Side-chain changes in a minibinder modelled against a MobA-like protein

The target is a MobA-like NTP transferase domain-containing protein from Gemmatimonadota.

Target sequence: MIAGIVLAGGRSRRMGRPKALLKVGEETFLERAVRTLSLGGCEDVVVVLNAEDPVFTEVAVSAGGRLTSGAGPGTEQIDSLRAGLRALPQEVEAAVVQPVDHPLVRSPTVTALIDAFKRRGAPIVRPVYEGQHGHPVLFSAAVFGELLHGDLPEGARSLVHRYRGEAEDVQVDDRGVLIDVDTPADLDKYLGALE

Starting binder sequence: QEEPRLLLVVLVRRRKDGVTSYAAFPTYRLDGERFEARFRYDADLRVVRATTDREGAEDFAEREARGPFFQLLIRLLARR

The predicted pose of the binder on its target:
Amino acid sequence: MIAGIVLAGGRSRRMGRPKALLKVGEETFLERAVRTLSLGGCEDVVVVLNAEDPVFTEVAVSAGGRLTSGAGPGTEQIDSLRAGLRALPQEVEAAVVQPVDHPLVRSPTVTALIDAFKRRGAPIVRPVYEGQHGHPVLFSAAVFGELLHGDLPEGARSLVHRYRGEAEDVQVDDRGVLIDVDTPADLDKYLGALE
Amino acid sequence: QEEPRLLLVVLVRRRKDGVTSYAAFPTYRLDGERFEARFRYDADLRVVRATTDREGAEDFAEREARGPFFQLLIRLLARR
């Protein structure tokens, strides 16, 4: 079983709508990430949200009430990833981790990462487009212990660096693996570039 | 008396054998202590089960699982 984890958290830098709720066409980035992981072959798709995320505030307003929130500590991306990993069933063999701000990733890329993992069982599998590593990243269950409990000063990037000699790079025809989108204007620019 | 404060939610969409289900695993703080709940939903977003690891918070968990906030959150995963 392969699971997907969407990293939707993080503070808004642009004082607009939350990134997770920005749209490509009629889909929010969050909905699109869930669909891309599911169509790519993830049976379980997990989304982690923290109280500081603007998504909580926007949903609370839409629900006609105030979000119950505390003065909680900020949540780093590694803490969100760890919460997602803890929610997975024990039979999960790998997790495909997708940041919500890469909305242009296509499901065949996810499939390619999963297929590569099934062939060789590398501890980490990354997509490469034109010589550059991108997202999403597949982590084998063999490294979940290190993700959950290790000293990771740069989050999951620390583990990717540590395993670079054993990681598998998968060539993909998907420029979306390199494209992070912060605003609707960025999206228009990058959709033009993908043509 | 202080109301529980939501700190974090893990949302899960499971698709297995053509059957879709959902779960939410919120973490709250109440009276300086953290506690967790587990909300399970069917494909129609009906609450199947709401549980918590904090004695005395069972009614709160049932209300939260059925409330508009979690219903809207789970709908973010349920599109299509």
């Amino acid at each position: 079983m392969i699971a997907g984890i969407v990293l939707a958290g993080g503070r808004s830098r642009r004082m607009g709508r939350p990134k997770a709720l920005l749209k490509v066409g009629e889909e929010t980035f969050l909905e699109r990430a869930v669909r891309t992981l599911s169509l790519g072959g993830c049976e379980d798709v997990v989304v982690v949200l923290n109280a500081e995320d603007p998504v909580f505030t926007e949903v609370a307003v839409s629900a006609g009430g105030r979000l119950t929130s505390g003065a909680g500590p900020g949540t780093e991306q590694i803490d969100s990833l760890r919460a997602g990993l803890r929610a997975l069933p024990q039979e999960v063999e790998a997790a495909v981790v997708q940041p919500v701000d890469h909305p242009l990733v296509r499901s065949p890329t996810v499939t390619a990462l999963i297929d590569a993992f099934k062939r060789r069982g590398a501890p980490i599998v990354r997509p490469v487009y034109e010589g550059q590593h991108g997202h999403p990243v597949l982590f084998s269950a063999a490294v979940f212990g290190e993700l959950l409990h290790g000293d990771l000063p740069e989050g999951a990037r620390s583990l990717v660096h540590r395993y670079r000699g054993e990681a598998e790079d998968v060539q993909v025809d998907d420029r979306g693996v390199l494209i992070d989108v912060d605003t609707p204007a960025d999206l228009d620019k990058y959709l033009g570039a993908l043509e | 008396q202080e109301e529980p404060r939501l700190l974090l939610v893990v949302l899960v969409r499971r698709r297995k054998d053509g059957v879709t289900s959902y779960a939410a695993f919120p973490t709250y703080r109440l009276d300086g202590e953290r506690f967790e709940a587990r909300f399970r939903y069917d494909a129609d977003l009906r609450v199947v089960r709401a549980t918590t690891d904090r004695e005395g918070a069972e009614d709160f968990a049932e209300r939260e699982a059925r409330g508009p906030f979690f219903q809207l959150l789970i709908r973010l995963l349920a599109r299509r």

Every structure here is predicted, and every binding outcome is inferred from those predictions rather than measured.

The first trial makes the mutation K16→R in the binder's first strand, where lysine only grazes target E43. The result is a better predicted binder and becomes the template. Arginine forms a salt bridge with target D44, probably because its broad guanidinium group reaches the carboxylate more readily.

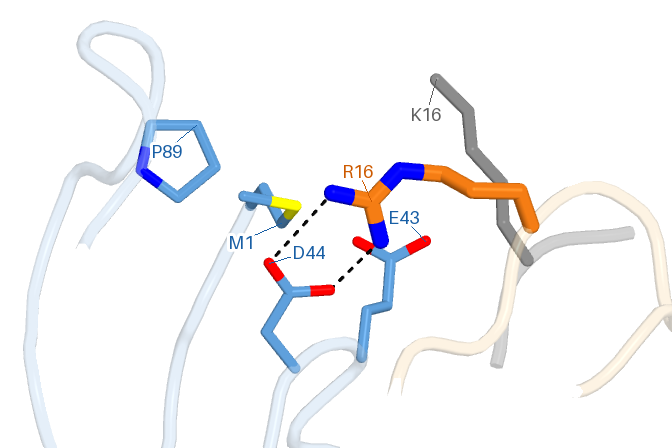
K16→R beside target M1, E43, D44 and P89, with the old side chain gray, the new one orange and target residues blue. Dashes in these pictures mark polar contacts in a single prediction; the description keeps to bonds found in a majority of the models.

Trial 2 combines V9→W, L72→W, L76→Y and R80→Q. V9 pairs with the backbone of target L49 and touches target F56, helical L72 and L76 meet target V59, S62, A63 and L30, and R80 is peripheral. The modelled interface deteriorates sharply, and no reliable binding arrangement emerges. Three large aromatics may overcrowd the surface, though none can be blamed individually.

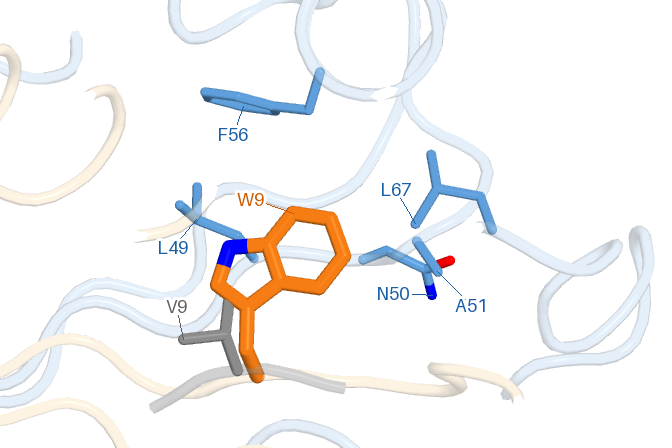
V9→W with target L49, N50, A51, F56 and L67.

Trial 3 pairs V12→I, at a first-strand position resting against target V46, with S21→T, which has no steady contact. The modelled interaction gets stronger, and both mutations join the template. I12 still meets target V46, while binder L11 gains contact with target V47. Isoleucine and threonine both suit strands, but their contributions cannot be separated.

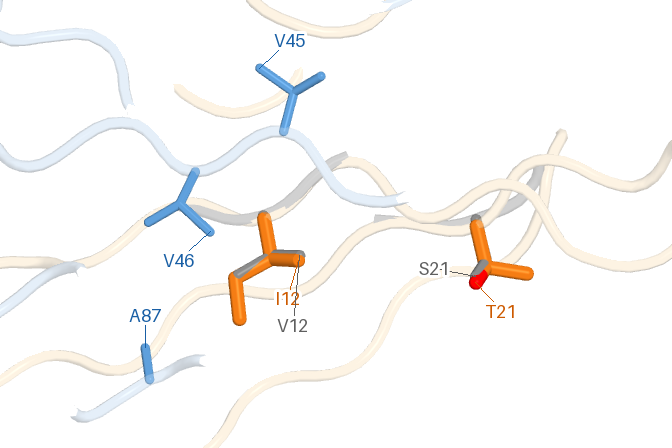
V12→I and S21→T with target V45, V46 and A87.

In trial 4, R13→K alters a residue that hydrogen-bonds to target V45 through its backbone. The score is essentially unchanged, so the template stays. Lysine keeps that bond, which needs no particular side chain, although binder V10 and L72 lose some packing.

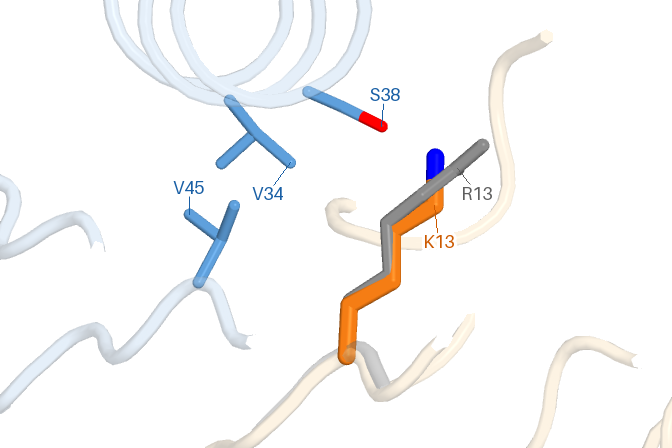
R13→K with target V34, S38 and V45.

Trial 5 repeats R13→K and adds A23→Q, at a second-strand position without steady target contact. Predicted binding again holds level, and neither is kept. The backbone bond to target V45 persists and glutamine finds no partner, suggesting that both changes are simply tolerated.

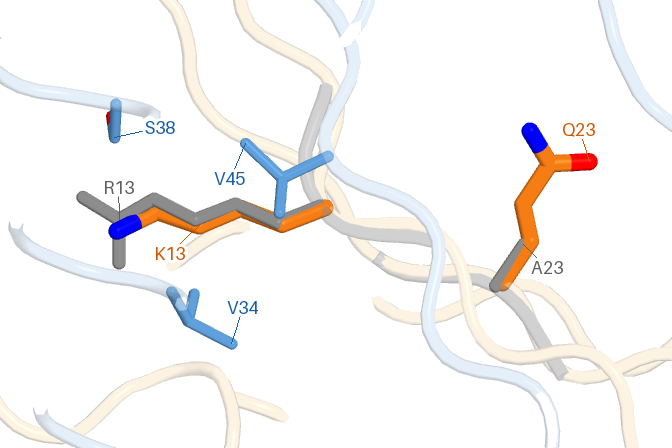
R13→K and A23→Q with target V34, S38 and V45.

Trial 6 makes L77→I in the binder's second helix, where leucine lies against target V47. The design is neither superior nor inferior by the score, and leucine remains. Isoleucine touches target V34 as well as V47, so this hydrophobic patch seems to accept either shape.

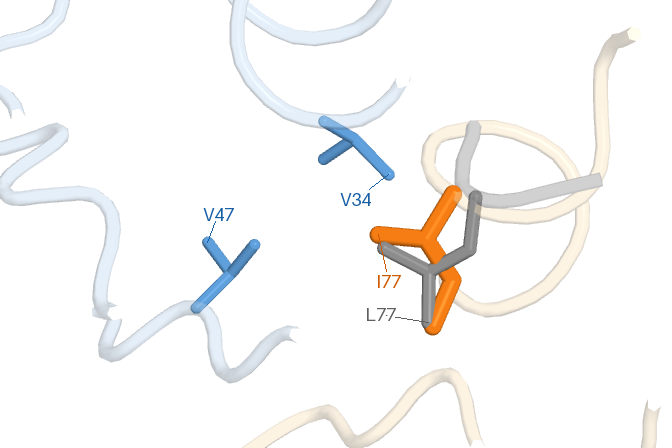
L77→I with target V34 and V47.

One helical turn away, trial 7 applies L73→F to a residue that contacts target V59. This is expected to be a weaker binder and is dropped. The ring reaches target L49 and F56 too, but binder V10 loses target V48 and binder P68 loses target A63. The extra bulk may displace neighbouring parts of the interface.

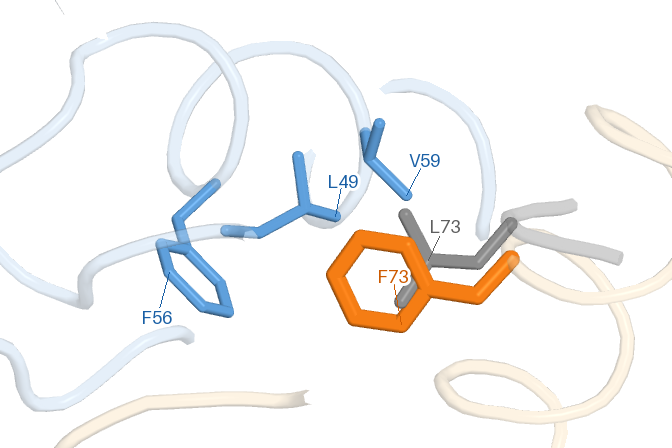
L73→F with target L49, F56 and V59.

Trial 8, R16→M, replaces the arginine that lies against target M1 and forms a salt bridge with target D44. The modelled interaction gets weaker, and arginine is retained. Methionine merely brushes target M1 and has no charge to offer D44, supporting the view that the salt bridge matters.

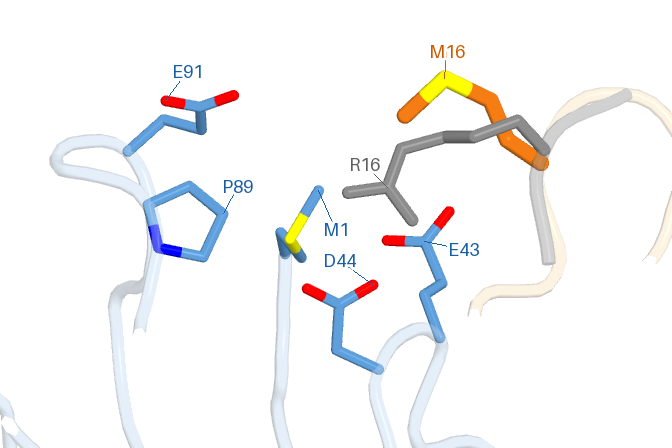
R16→M with target M1, E43, D44, P89 and E91.

Trial 9 brings together E3→L, R13→A, R16→K and L72→I. E3 has no steady contact, R13 pairs with target V45, R16 engages target M1 and D44, and L72 covers target V59, S62 and A63. The design is inferior by the score and is set aside. A13 and I72 preserve their contacts, whereas K16 holds none. The lost salt bridge is the likeliest cause, given the earlier single mutations at position 16.

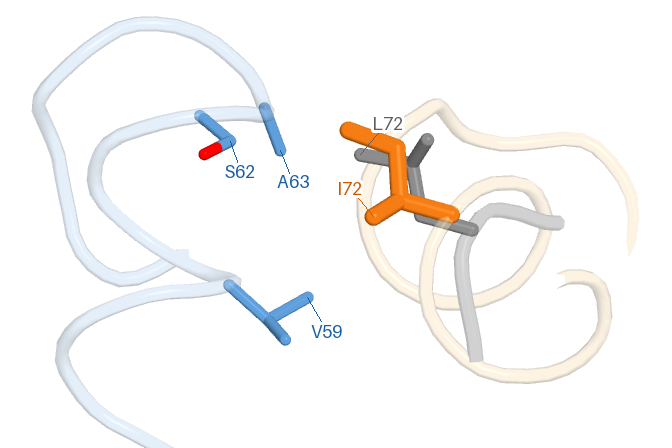
L72→I with target V59, S62 and A63.

Trial 10 makes L8→F, R13→F, L76→V and R80→K. L8 sits among target V48, N50 and A83, R13 bonds to target V45, L76 touches target L30, and R80 skims target E27 and R35. A poorer predicted binder results, leaving the template as it is. F13 adds target V34, but F8 keeps only target N50 and the shorter V76 loses target L30. Those hydrophobic losses may outweigh the gain.

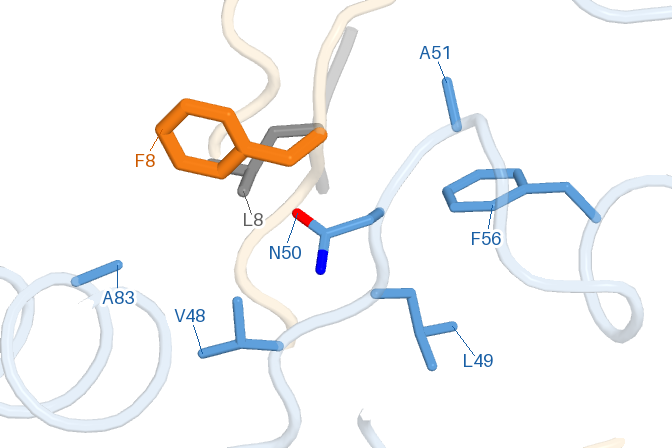
L8→F with target V48, L49, N50, A51, F56 and A83.

Trial 11 combines L8→M and I12→V, at the positions facing target V48, N50, A83 and V46, with E33→R and V47→L, binder sites lacking steady contact. The modelled interaction is about as strong as before, and nothing is adopted. Flexible methionine retains target V48 and A83, while valine only skims target V46. The extra carbon of I12 therefore seems dispensable, at least in this combination.

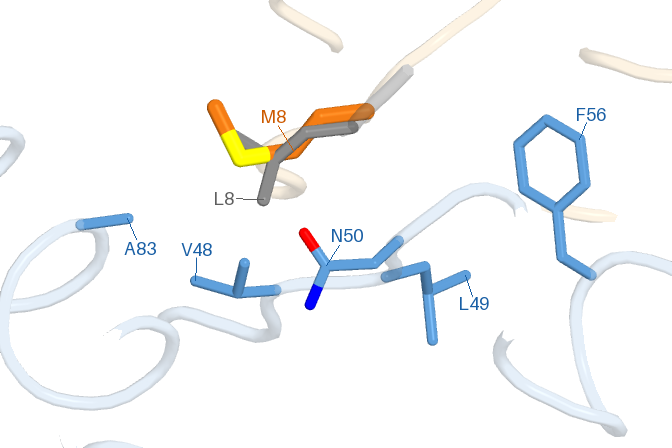
L8→M with target V48, L49, N50, F56 and A83.

Trial 12 introduces E3→Y, L6→Y, I12→F and R13→N. E3 is free of the target, L6 touches target F56 and bonds to the backbone of target T68 and G70, and I12 and R13 meet target V46 and V45. The design is expected to be a far weaker binder and is discarded. The binder shifts, moving Y6 to target A71 and F12 to target V34 and V47, while N13 loses its backbone bond. The larger rings may disrupt strand pairing, though no mutation is tested alone.

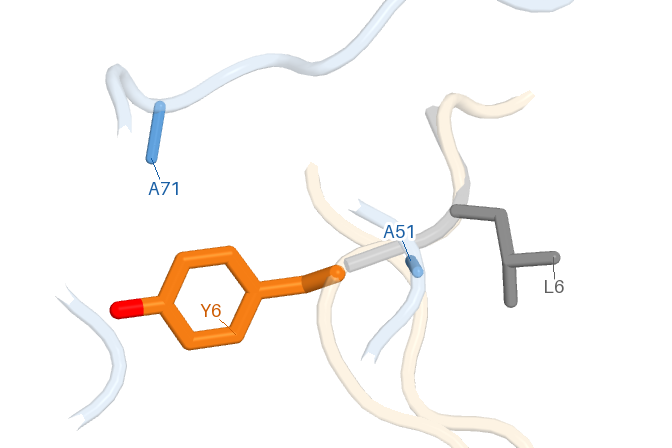
L6→Y with target A51 and A71, the old binder overlaid on the new pose.

Trial 13 joins L8→M and R13→K, at the residues contacting target V48, N50 and A83 and the backbone of target V45. The modelled interface is comparable, so the template stands. Both replacements keep those partners, as might be expected of conservative exchanges, though binder V10 loses target V48.

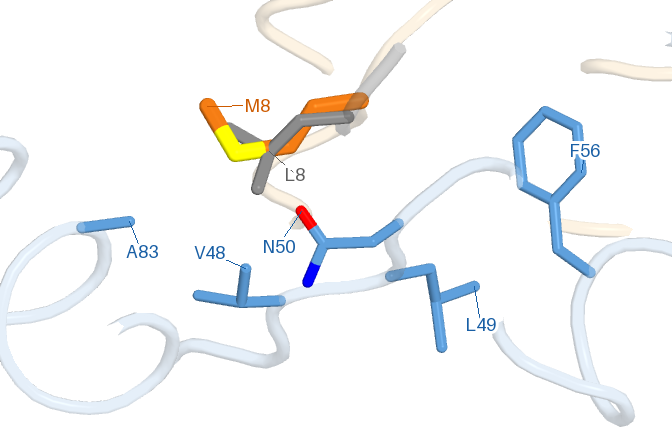
L8→M with target V48, L49, N50, F56 and A83.

In trial 14, R29→Y changes a second-strand residue without steady contact, and P68→S a helical one touching target A63. The score hardly moves, and neither is carried forward. Tyrosine grazes target P73, and serine adds a hydrogen bond to the backbone of target A63. That bond may do little more than replace bonds to water.

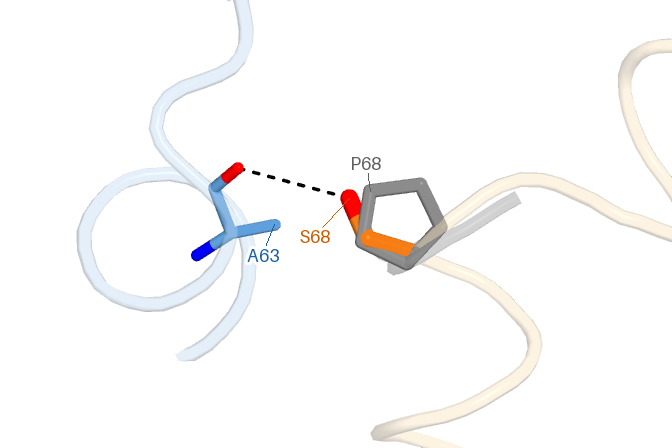
P68→S with target A63.

Trial 15 makes V10→I, R13→E, L76→F and L77→N. V10 nestles against target V48, A83 and A87, R13 pairs with target V45, and L76 and L77 touch target L30 and V47. The result is a much poorer predicted binder and is rejected. The binder moves, and none of the new residues holds a steady contact. Polar asparagine on a hydrophobic patch, glutamate near target E43 and D44, and added bulk could each contribute.

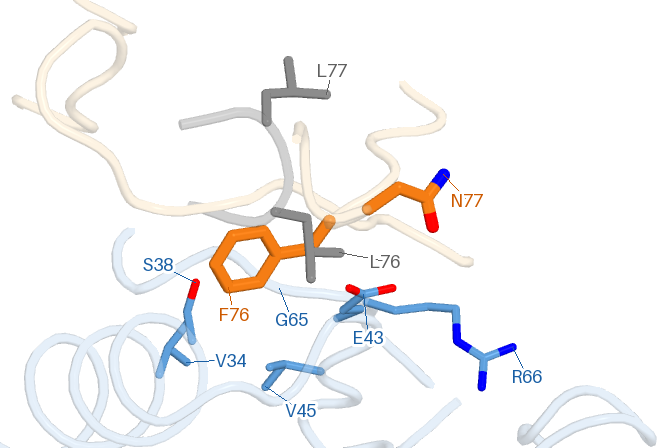
L76→F and L77→N with target V34, S38, E43, V45, G65 and R66, the old binder overlaid on the new pose.

Trial 16 tests L7→F, where leucine pairs with the backbone of target A51 and touches target G70. Predicted binding is much the same, and leucine stays. The backbone bond survives, which may explain why the loss of target G70 and of some packing by binder L8 and V10 costs little.

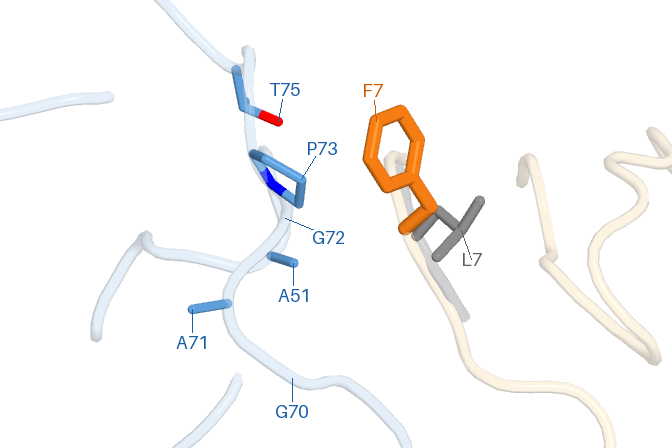
L7→F with target A51, G70, A71, G72, P73 and T75.

Trial 17 combines E3→P, Q71→P, L72→G and R80→N. E3 and Q71 lack steady contacts, L72 lies across target V59, S62 and A63, and R80 brushes target E27 and R35. The modelled interface improves, and all four enter the template. The prolines make no steady contact, and G72 and N80 very little. However, binder L73 gains target L49, binder L76 gains target V59, and binder F25 gains target A87. Removing the leucine may let the helix settle differently, but no mutation can be credited alone.

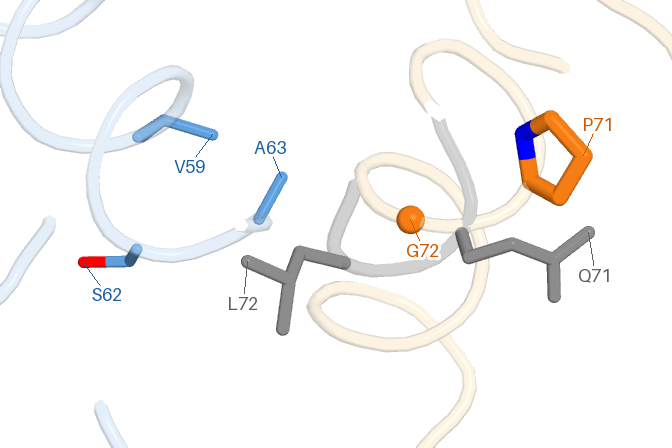
L72→G and Q71→P with target V59, S62 and A63.

Trial 18 makes L6→I, R15→I, E64→R and L73→Y. L6 touches target F56, R15 pairs with the backbone of target E43, E64 has no steady partner, and L73 meets target L49 and V59. The modelled interaction gets weaker, and the template is kept. Both isoleucines preserve their contacts, while tyrosine adds target F56 and A60, including a hydrogen bond to the F56 backbone. The contacts do not explain the decline, though the result for L73→F makes the ring a suspect.

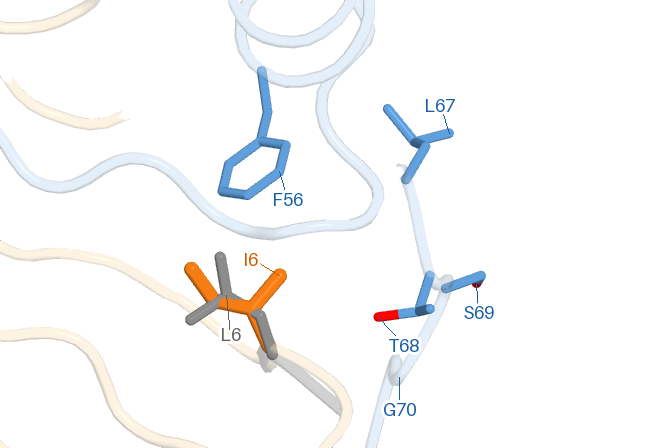
L6→I with target F56, L67, T68, S69 and G70.

The best design comes from trial 17 and is a far better predicted binder than the start, with a confidently modelled interface. It carries E3→P, V12→I, K16→R, S21→T, Q71→P, L72→G and R80→N.

Final binder sequence: QEPPRLLLVVLIRRRRDGVTTYAAFPTYRLDGERFEARFRYDADLRVVRATTDREGAEDFAEREARGPFFPGLIRLLARN

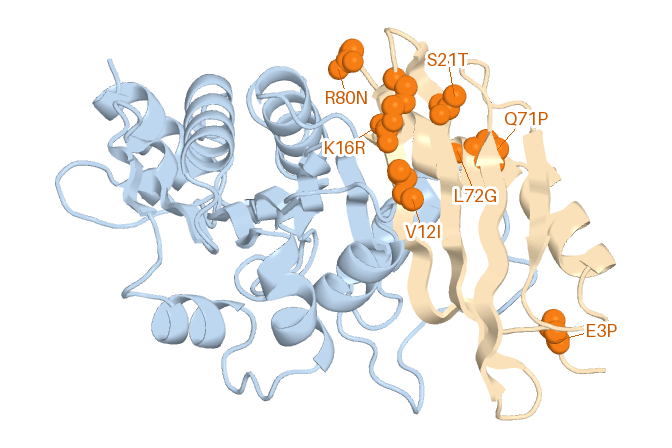
The final complex, with the target pale blue, the binder pale orange and side chains that differ from the start as orange spheres.

The predictions favor a binder that extends the target's sheet, with binder positions 7, 9, 11, 13 and 15 pairing through their backbones with target A51, L49, V47, V45 and E43. Aliphatic side chains suit this strand, with leucine or methionine at 8, valine at 9 and 10, and isoleucine or valine at 12. At its end, binder R14 and R16 pair with target D44, and arginine at 16 is preferred to lysine or methionine.

On the binder's helix, the predictions favor F69 against target A60 and L67, leucines at 73 and 76 against target V59, and leucine or isoleucine at 77 against target V47. Position 72 can do without a side chain. The clearest things to avoid are losing R16 and placing an aromatic ring at 73. Combinations that add several bulky residues to the strand or helix, or pair added bulk with polar replacements, fare worst in the models.